The target was an HPt domain-containing protein from Roseivirga pacifica. Its site was largely helical, with a hydrophobic patch bordered by acidic and basic side chains.

Target sequence: MEKVDLSALRDLTLGDTEFMKDLIETILKSVPKELHLLEDKIASADFESQAKILHKLKPSVEYLGIHSLAIQRRKLHEKTSTKTPIFSDYSAFKSRVENALQNLAEQKEQIH

Starting antibody Fv: VH: QITLKESGPTLVKPTQTLTLTCTFSGFSLSAPAVEVSWIRQPPGKALEWLASIDSDNDKDYNPSLKSRLTVTKDTSKNQVVLTMTNMDPVDTATYYCARVMLVYFLYWGQGTLVTVSS VL: DIQMTQSPSSLSTSVGDRVTITCRASQDISDFLAWYQQKPGKAPKLLIYDASKLISGVASRFSGSGSGTDFTFTISSLQPEDVATYFCQQDYDLPLTFGQGTKLEIK

A model of the two together, with the target as the first chain:
């Protein structure tokens, strides 16, 4: 299970816990939508759209505070920018993101 | 407390190169998920995004100005530097640096007016 | 580039009135839109992100709605300190682009 590090979100919001919760809710809602869209563009070999979606995912993935996951997103983005297929690499990335989002949701409930 | 402050020349002649420095505190570009952007506003006109740089040294430029722009950082000094070549009177504007939240500009510097005139 | 068109360009109304400003994108931008307030001589202040999410500490009389191409910014009851220019900004695609602004004044 990936463990999210909230330090980036805490620093950005200056410790405002309601702002942190709002940003977490935004990430929990938007990331699954973007991953679903990315899968559609992978299936259709639309590399331009894949690159745009991976670019838009960047801040949300980085706010999870898992450095190796942020590197995975960047490598996928670089591949799509050179029209390199990412289907198999994406499966590992998706699994890690989904695990991290579950941990993010659990940590959100612990913010008082 | 997060603060950003723009510094550099306030008057530049046409064809010269503008160099602006954003000095900030309360965050570091060595920390993950940190991004700083440059935005300008000509007097009485809309804001125009120029460039962004993040803690991984990823950079984005406004395509209409990309050939004239360079953004760099000095993490040890908490500084981001914008260079814009071949200045023209239409480039007269207030220049801001800002810290990004998601893709929006949450914390802004006060801005510095740069006038380009003969 | 995605063009952001605001309406109206200026608005004069009374304290206590409801204010509505619209922003239209030249293509579908989902909910990737922000609203800023800018007072003369000052940097913009982010009020609303992702079309409808209020920044912490911003007064609850401010709200935003919409998705796709049509977005609305509302002040439920205008206060004297709300005199400013208001801008929308899309973050769906690079370059990031701003609306031309709506100047809000009190009669």
């Amino acid at each position: 299970m990936e463990k999210v590090d909230l330090s980036a979100l805490r620093d950005l919001t200056l410790g405002d816990t309601e702002f942190m919760k709002d940003l977490i809710e935004t990430i929990l809602k938007s990331v699954p939508k973007e991953l679903h869209l990315l899968e559609d563009k992978i299936a259709s070999a639309d590399f331009e759209s894949q690159a745009k979606i991976l670019h838009k995912l960047k801040p949300s993935v980085e706010y999870l505070g898992i450095h190796s996951l942020a590197i995975q997103r960047r490598k996928l983005h670089e591949k799509t920018s050179t029209k390199t297929p990412i289907f198999s690499d994406y499966s590992a990335f998706k699994s890690r993101v989904e695990n991290a989002l579950q941990n993010l949701a659990e940590q959100k409930e612990q913010i008082h | 407390q997060i603060t950003l402050k723009e510094s550099g020349p306030t008057l530049v002649k046409p064809t010269q190169t503008l160099t602006l420095t954003c000095t900030f505190s309360g965050f570091s570009l060595s920390a993950p998920a940190v991004e700083v952007s440059w935005i300008r506003q000509p007097p009485g006109k809309a804001l125009e995004w120029l460039a962004s740089i993040d803690s991984d040294n990823d950079k984005d430029y406004n395509p209409s100005l990309k050939s004239r722009l360079t953004v760099t950082k000095d993490t040890s000094k908490n500084q981001v530097v914008l260079t814009m070549t071949n200045m023209d009177p239409v480039d007269t504007a207030t220049y801001y640096c800002a810290r990004v939240m998601l893709v929006y500009f949450l914390y802004w510097g006060q801005g510095t007016l740069v006038t380009v005139s003969s | 580039d995605i063009q952001m068109t605001q309406s109206p360009s200026s608005l004069s109304t009374s304290v206590g009135d409801r204010v509505t400003i619209t922003c239209r994108a030249s293509q579908d931008i989902s909910d990737f839109l922000a609203w800023y307030q800018q007072k003369p001589g000052k940097a913009p202040k982010l009020l609303i992100y992702d079309a409808s999410k209020l920044i912490s500490g911003v007064a609850s009389r401010f709200s935003g709605s919409g998705s796709g191409t049509d977005f609305t910014f509302t002040i439920s009851s205008l206060q004297p300190e709300d005199v400013a220019t208001y801008f929308c900004q899309q973050d769906y695609d690079l370059p990031l682009t701003f609306g031309q602004g709506t100047k809000l004044e009190i009669k």

All structures and outcomes here came from computational prediction of the interface, not from measurement. Numbering is sequential along each chain, and each round mutated the incumbent, the best design up to that point.

## Round 1: CDR-H3

The mutations were heavy-chain Arg99→Phe + Met101→Trp + Leu102→Tyr. Arg99 had touched target Leu12, Met101 target Leu12, Phe19 and Leu23, and Leu102 target Leu23 and Tyr63. With these in place, the binder was predicted to fall far short of the incumbent. Phe99 kept its contact, but Trp101 left target Leu12 and Phe19, and Tyr102 lost a backbone hydrogen bond to target Tyr63. Together, the rings may have overcrowded the patch.

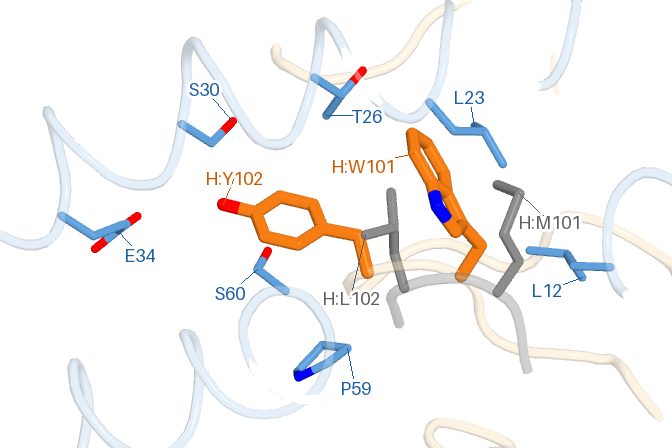
Heavy-chain Met101→Trp + Leu102→Tyr near target Leu23, Thr26 and Ser30, with old side chains gray, new ones orange and target residues blue. These views use one predicted model apiece and draw its polar contacts as dashes; the text follows the consensus of the predictions, so the two can differ.

## Round 2: CDR-H1 and CDR-H3

Heavy-chain Ala33→Tyr + Arg99→Met + Met101→Trp changed an alanine against target Glu62 and Tyr63, plus two residues on target Leu12. Predicted binding moved sharply downward. Tyr33 reached target Ala8 and Trp101 target Leu9 and Ile27, but the pose shifted and heavy-chain Leu102 lost target Tyr63. The added bulk probably disturbed the fit.

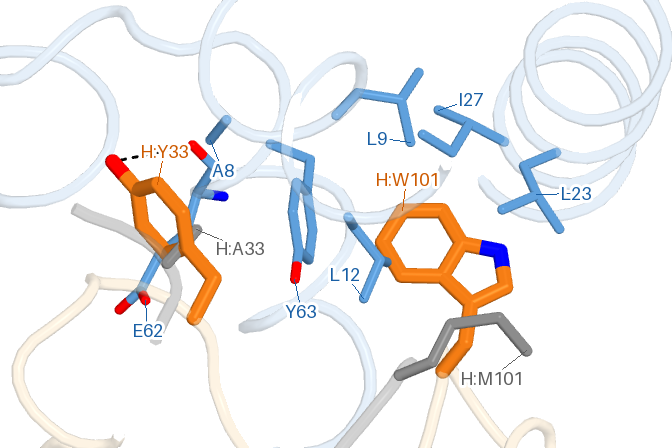
Heavy-chain Ala33→Tyr + Met101→Trp near target Ala8, Leu9, Ile27 and Tyr63.

## Round 3: CDR-L2

Light-chain Ser56→Tyr replaced a serine that hydrogen-bonded to target Asp16 and touched Phe19. Carrying it, the binder was expected to bind like the incumbent, which stayed. The tyrosine lay against target Asp16, Glu18 and Phe19, perhaps making up for the lost bond.

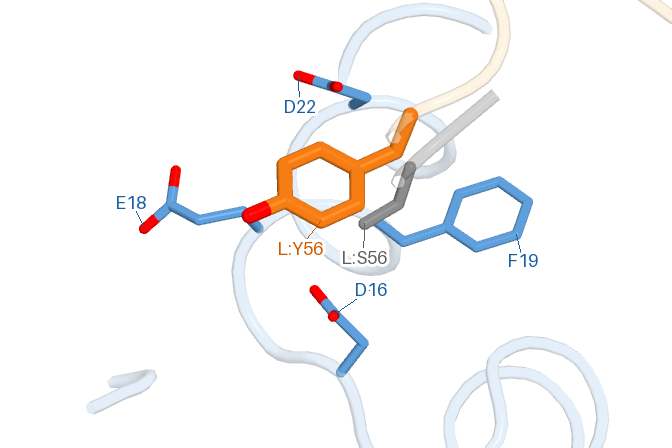
Light-chain Ser56→Tyr beside target Asp16, Glu18 and Phe19.

## Round 4: CDR-L3

Light-chain Tyr92→Asp replaced a ring that only grazed target Lys56. With aspartate in place, the modelled binder outperformed the incumbent and succeeded it. Asp92 formed a salt bridge and a backbone hydrogen bond with that lysine, while heavy-chain Asp60 gained a hydrogen bond to target His55. A complementary charge likely served better than a loosely held ring.

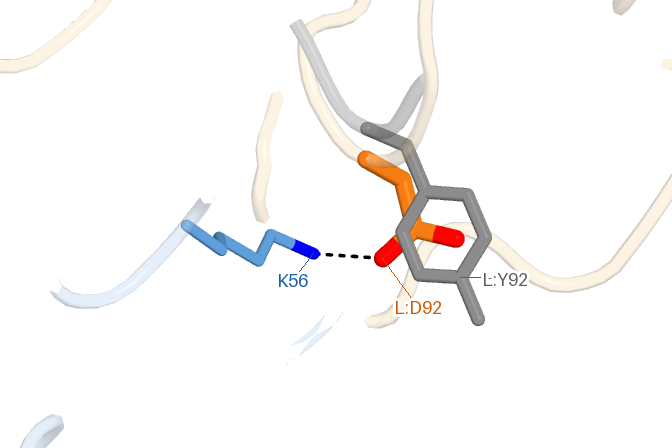
Light-chain Tyr92→Asp beside target Lys56.

## Round 5: The light-chain loops

In light-chain Asp31→Gln + Ser56→His + Leu94→Asn, the old residues had respectively brushed target Lys29, bonded to Asp16 and rested on His55. Predicted binding was essentially unmoved, and the incumbent stayed. His56 kept the hydrogen bond and touched target Glu18 and Phe19, while Gln31 and Asn94 made little contact. Gains and losses may have cancelled.

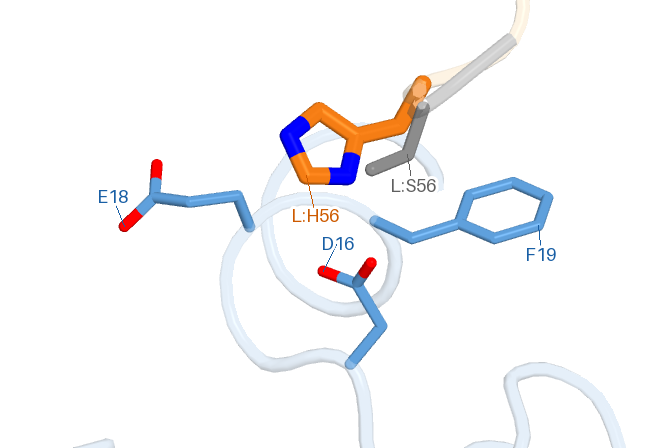
Light-chain Ser56→His beside target Asp16, Glu18 and Phe19.

## Round 6: CDR-H2 and CDR-H3

Heavy-chain Asp58→Glu + Asp60→Gln + Met101→Leu altered the partners of target Lys58, His55 and the hydrophobic patch. Carrying these, the binder was predicted to bind far worse than the incumbent. Glu58 and Leu101 kept their partners, but Gln60 no longer hydrogen-bonded to target His55, and heavy-chain Leu102 lost target Leu23 and its bond to Tyr63. Even conservative changes apparently unsettled a neighbor.

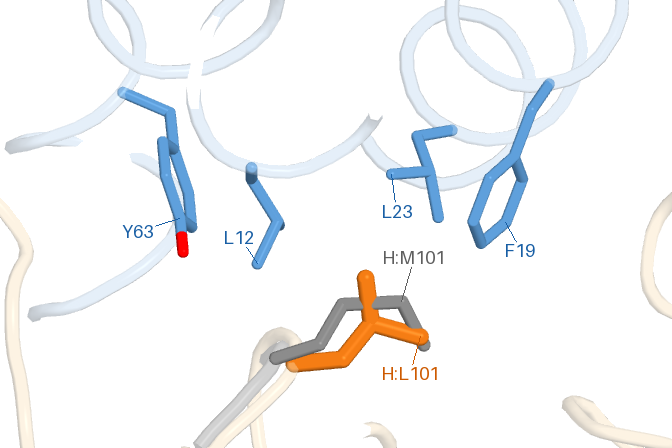
Heavy-chain Met101→Leu among target Leu12, Phe19, Leu23 and Tyr63.

## Round 7: CDR-L2

Light-chain Ser56→Leu again replaced the serine on target Asp16 and Phe19. With leucine in place, the modelled binder underperformed the incumbent. Leu56 touched target Asp16 but had neither the hydrogen bond nor the Phe19 contact. Tyrosine and histidine had each kept at least one, which may explain why they were tolerated.

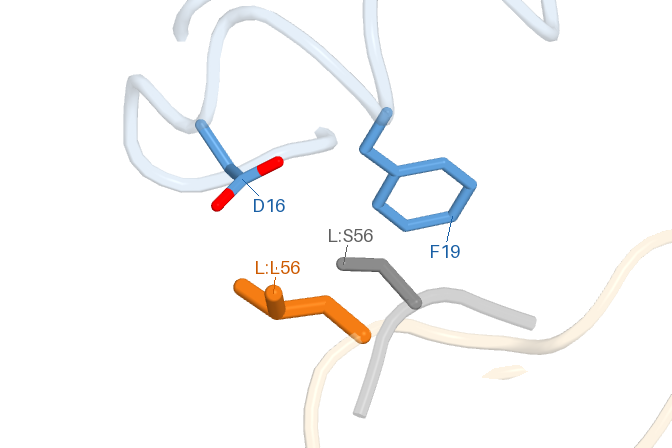
Light-chain Ser56→Leu beside target Asp16 and Phe19.

## Round 8: CDR-H3

Heavy-chain Leu102→Phe enlarged a residue lying against target Leu23 and Tyr63. Computed binding stayed about level, so leucine was retained. The ring traded target Leu23 for Thr26, Ile27 and Pro59 while preserving the backbone bond to Tyr63, suggesting an equally workable hydrophobic fit.

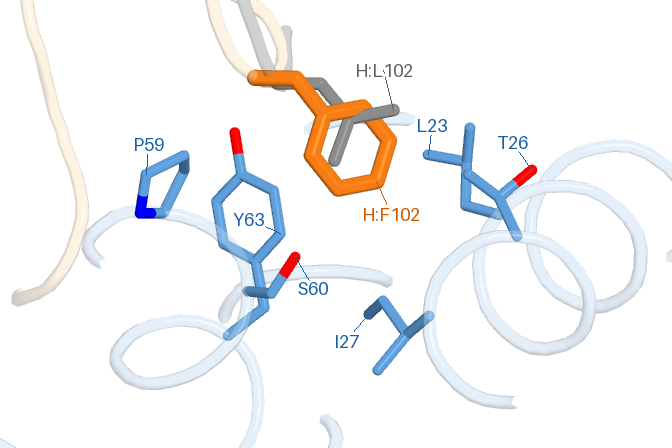
Heavy-chain Leu102→Phe among target Thr26, Ile27, Pro59 and Tyr63.

## Round 9: CDR-H2

Heavy-chain Asp56→Phe removed an acid that paired with target Arg74 and sat near Glu62. Carrying it, the binder was predicted to bind better and became the incumbent. The ring nestled against target Glu62, His67, Ala70, Ile71 and Arg74. Heavy-chain Ser55 gained a hydrogen bond to target Glu62, and heavy-chain Glu35 replaced Asp58 in bridging to target Lys58. Broader packing and reduced charge repulsion probably outweighed the lost ion pair.

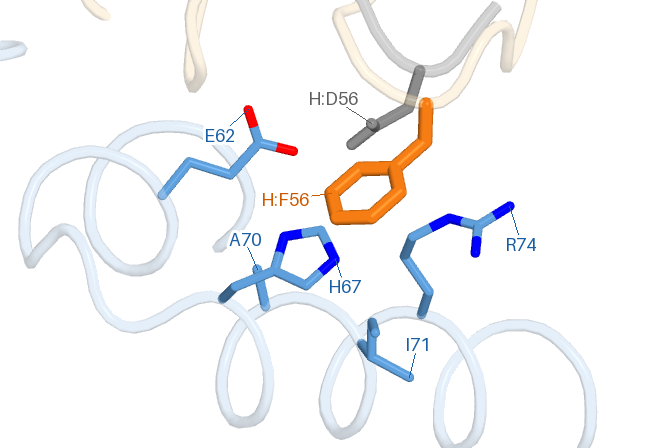
Heavy-chain Asp56→Phe among target Glu62, His67, Ala70, Ile71 and Arg74.

## Round 10: CDR-H2, CDR-H3 and CDR-L2

Heavy-chain Ser55→Arg + Met101→Tyr came with light-chain Lys53→Ser. The old residues had engaged target Glu62, the hydrophobic patch and Thr26, respectively. With these in place, the binder was predicted to trail the incumbent. Arg55 made a salt bridge to target Glu62, but Tyr101 missed target Phe19 and Ser53 found no stable partner. Either loss could have contributed.

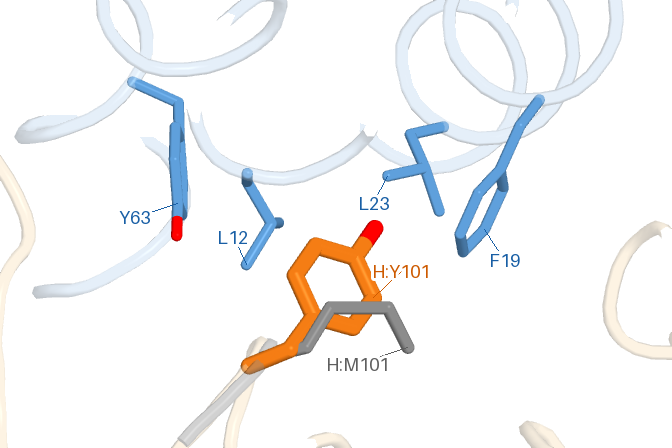
Heavy-chain Met101→Tyr among target Leu12, Phe19, Leu23 and Tyr63.

## Round 11: CDR-H2 and CDR-L2

Heavy-chain Ser55→His joined light-chain Asp50→Thr + Ile55→Met, at positions that bonded to target Glu62, skimmed Thr26 and touched Phe19. Predicted binding moved neither clearly up nor down, and the incumbent remained. Each replacement reproduced its predecessor's contact, which likely explained the tie.

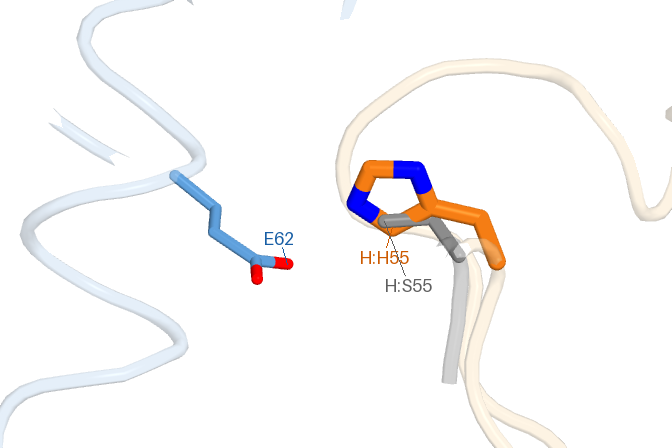
Heavy-chain Ser55→His beside target Glu62.

## Round 12: CDR-H3 and CDR-L3

Heavy-chain Met101→Leu, on the hydrophobic patch, accompanied light-chain Asp92→Tyr + Asp93→Gly, whose acids had paired with target Lys56 and Lys52. Carrying these, the binder was expected to bind worse than the incumbent. Leu101 kept methionine's partners, but both salt bridges vanished. Round 4 suggested that giving up Asp92 was part of the cost.

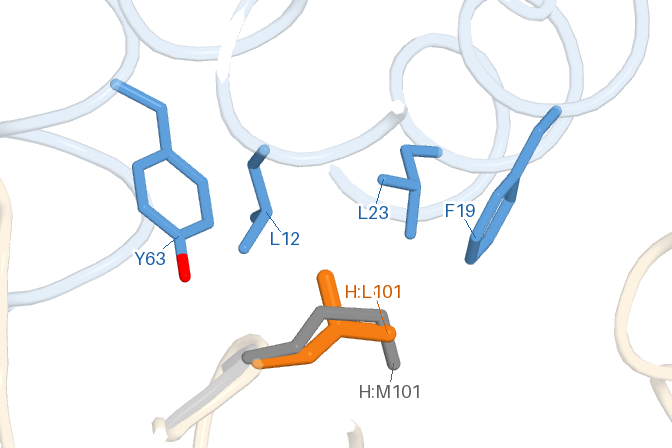
Heavy-chain Met101→Leu near target Leu12, Phe19 and Leu23.

## Round 13: CDR-L1

Light-chain Phe32→Tyr added a hydroxyl to a ring resting on target Lys56. With it in place, the modelled binder roughly matched the incumbent, which was kept. Tyr32 hydrogen-bonded to target Glu34 but left Lys56, seemingly an even trade.

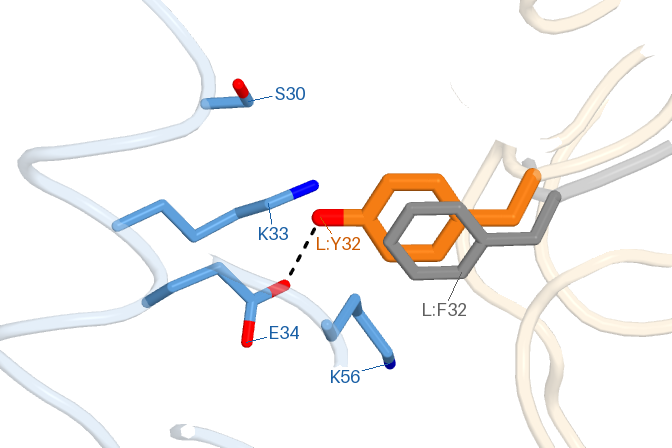
Light-chain Phe32→Tyr near target Glu34 and Lys56.

## Round 14: CDR-H3, CDR-L2 and CDR-L3

Heavy-chain Leu106→Trp was combined with light-chain Lys53→Gly + Asp92→Leu. Leu106 had touched target Leu12 and Phe19, and the others had bonded to target Thr26 and Lys56. Predicted binding fell steeply. Trp106 swapped target Leu12 for Leu23, both light-chain bonds disappeared, and heavy-chain Tyr107 lost its hydrogen bond to the backbone of target Leu12. Crowding and lost polar contacts may both have mattered.

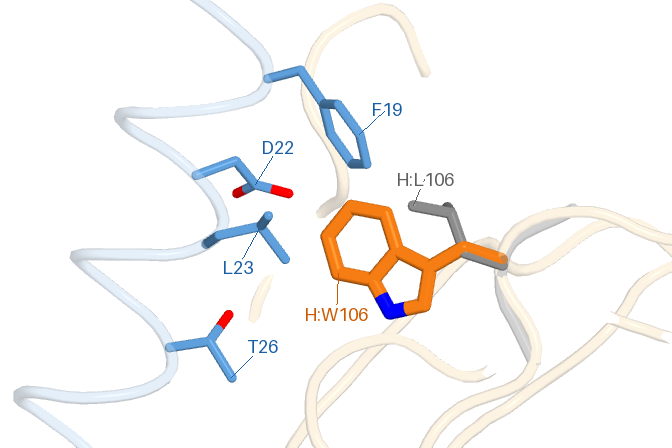
Heavy-chain Leu106→Trp near target Phe19 and Leu23, with the old binder overlaid on the new pose.

## Round 15: CDR-H1, CDR-H3 and CDR-L3

Heavy-chain Glu35→Gln + Leu106→Asn came with light-chain Asp91→Gln. Glu35 had bridged to target Lys58, Leu106 had covered target Leu12 and Phe19, and Asp91 had grazed target Lys56. Carrying these, the binder was predicted to bind more weakly than the incumbent. All three amides made only glancing contact, so lost charge pairing and hydrophobic packing were plausible causes.

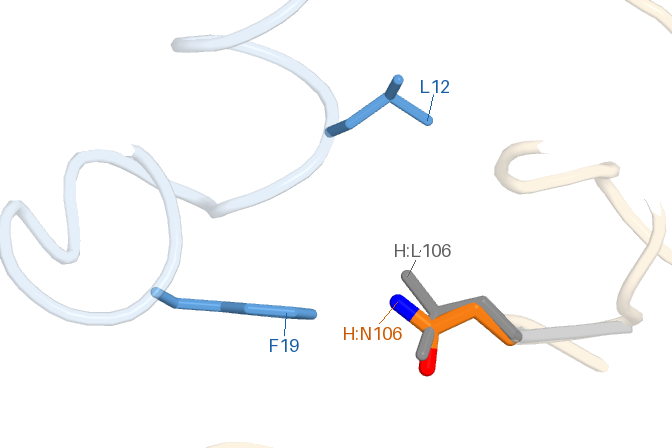
Heavy-chain Leu106→Asn beside target Leu12 and Phe19.

## Round 16: CDR-L1 and CDR-L3

The mutations were light-chain Asp31→Thr + Phe32→Tyr + Asp91→Gly. Asp31 had no stable partner, Phe32 lay on target Lys56, and Asp91 scarcely reached it. With these in place, the binder was predicted to outperform the incumbent and replaced it. Tyr32 bonded to target Glu34 while still touching Lys56, and light-chain Asp50 gained a salt bridge to target Lys29. Thr31 and Gly91 made little or no contact. Since tyrosine alone had only tied, one or both may have helped their neighbors settle.

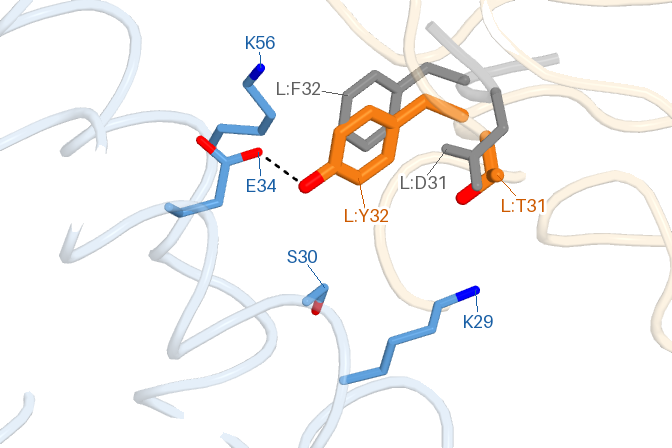
Light-chain Asp31→Thr + Phe32→Tyr near target Lys29, Glu34 and Lys56.

## What the predictions favored

The best design carried heavy-chain Asp56→Phe and light-chain Asp31→Thr + Phe32→Tyr + Asp91→Gly + Tyr92→Asp. Its predicted binding ranked far above that of the start, and its interface was modelled with confidence.

Final sequence: VH: QITLKESGPTLVKPTQTLTLTCTFSGFSLSAPAVEVSWIRQPPGKALEWLASIDSFNDKDYNPSLKSRLTVTKDTSKNQVVLTMTNMDPVDTATYYCARVMLVYFLYWGQGTLVTVSS VL: DIQMTQSPSSLSTSVGDRVTITCRASQDISTYLAWYQQKPGKAPKLLIYDASKLISGVASRFSGSGSGTDFTFTISSLQPEDVATYFCQQGDDLPLTFGQGTKLEIK

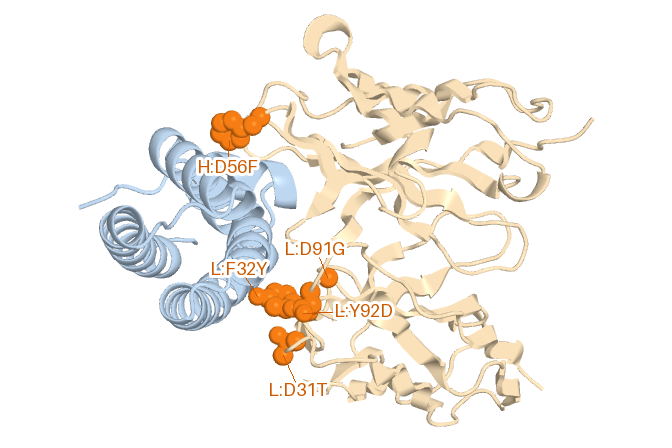
The final complex, with the target pale blue, the binder pale orange and side chains differing from the start as orange spheres.

On target Leu12, Phe19, Leu23 and Tyr63, the predictions favored medium-sized hydrophobic side chains: heavy-chain Met101, Leu102 and Leu106, with phenylalanine tolerated at 102. Beside target Glu62 and Ile71, they preferred an aromatic ring to an acid at heavy-chain 56.

Around the patch, they favored acids facing lysines: light-chain Asp92 and Asp93 for target Lys56 and Lys52, and heavy-chain Glu35 for target Lys58. Light-chain Tyr32 came out ahead only in company with Thr31 and Gly91, while light-chain 56 accepted serine, tyrosine or histidine.

They argued against leucine at light-chain 56 and against removing those lysine-paired acids. Every variant replacing heavy-chain Met101 or Leu106 also ranked lower, though always alongside other mutations, so the predictions favored keeping both and avoiding added bulk or polarity there.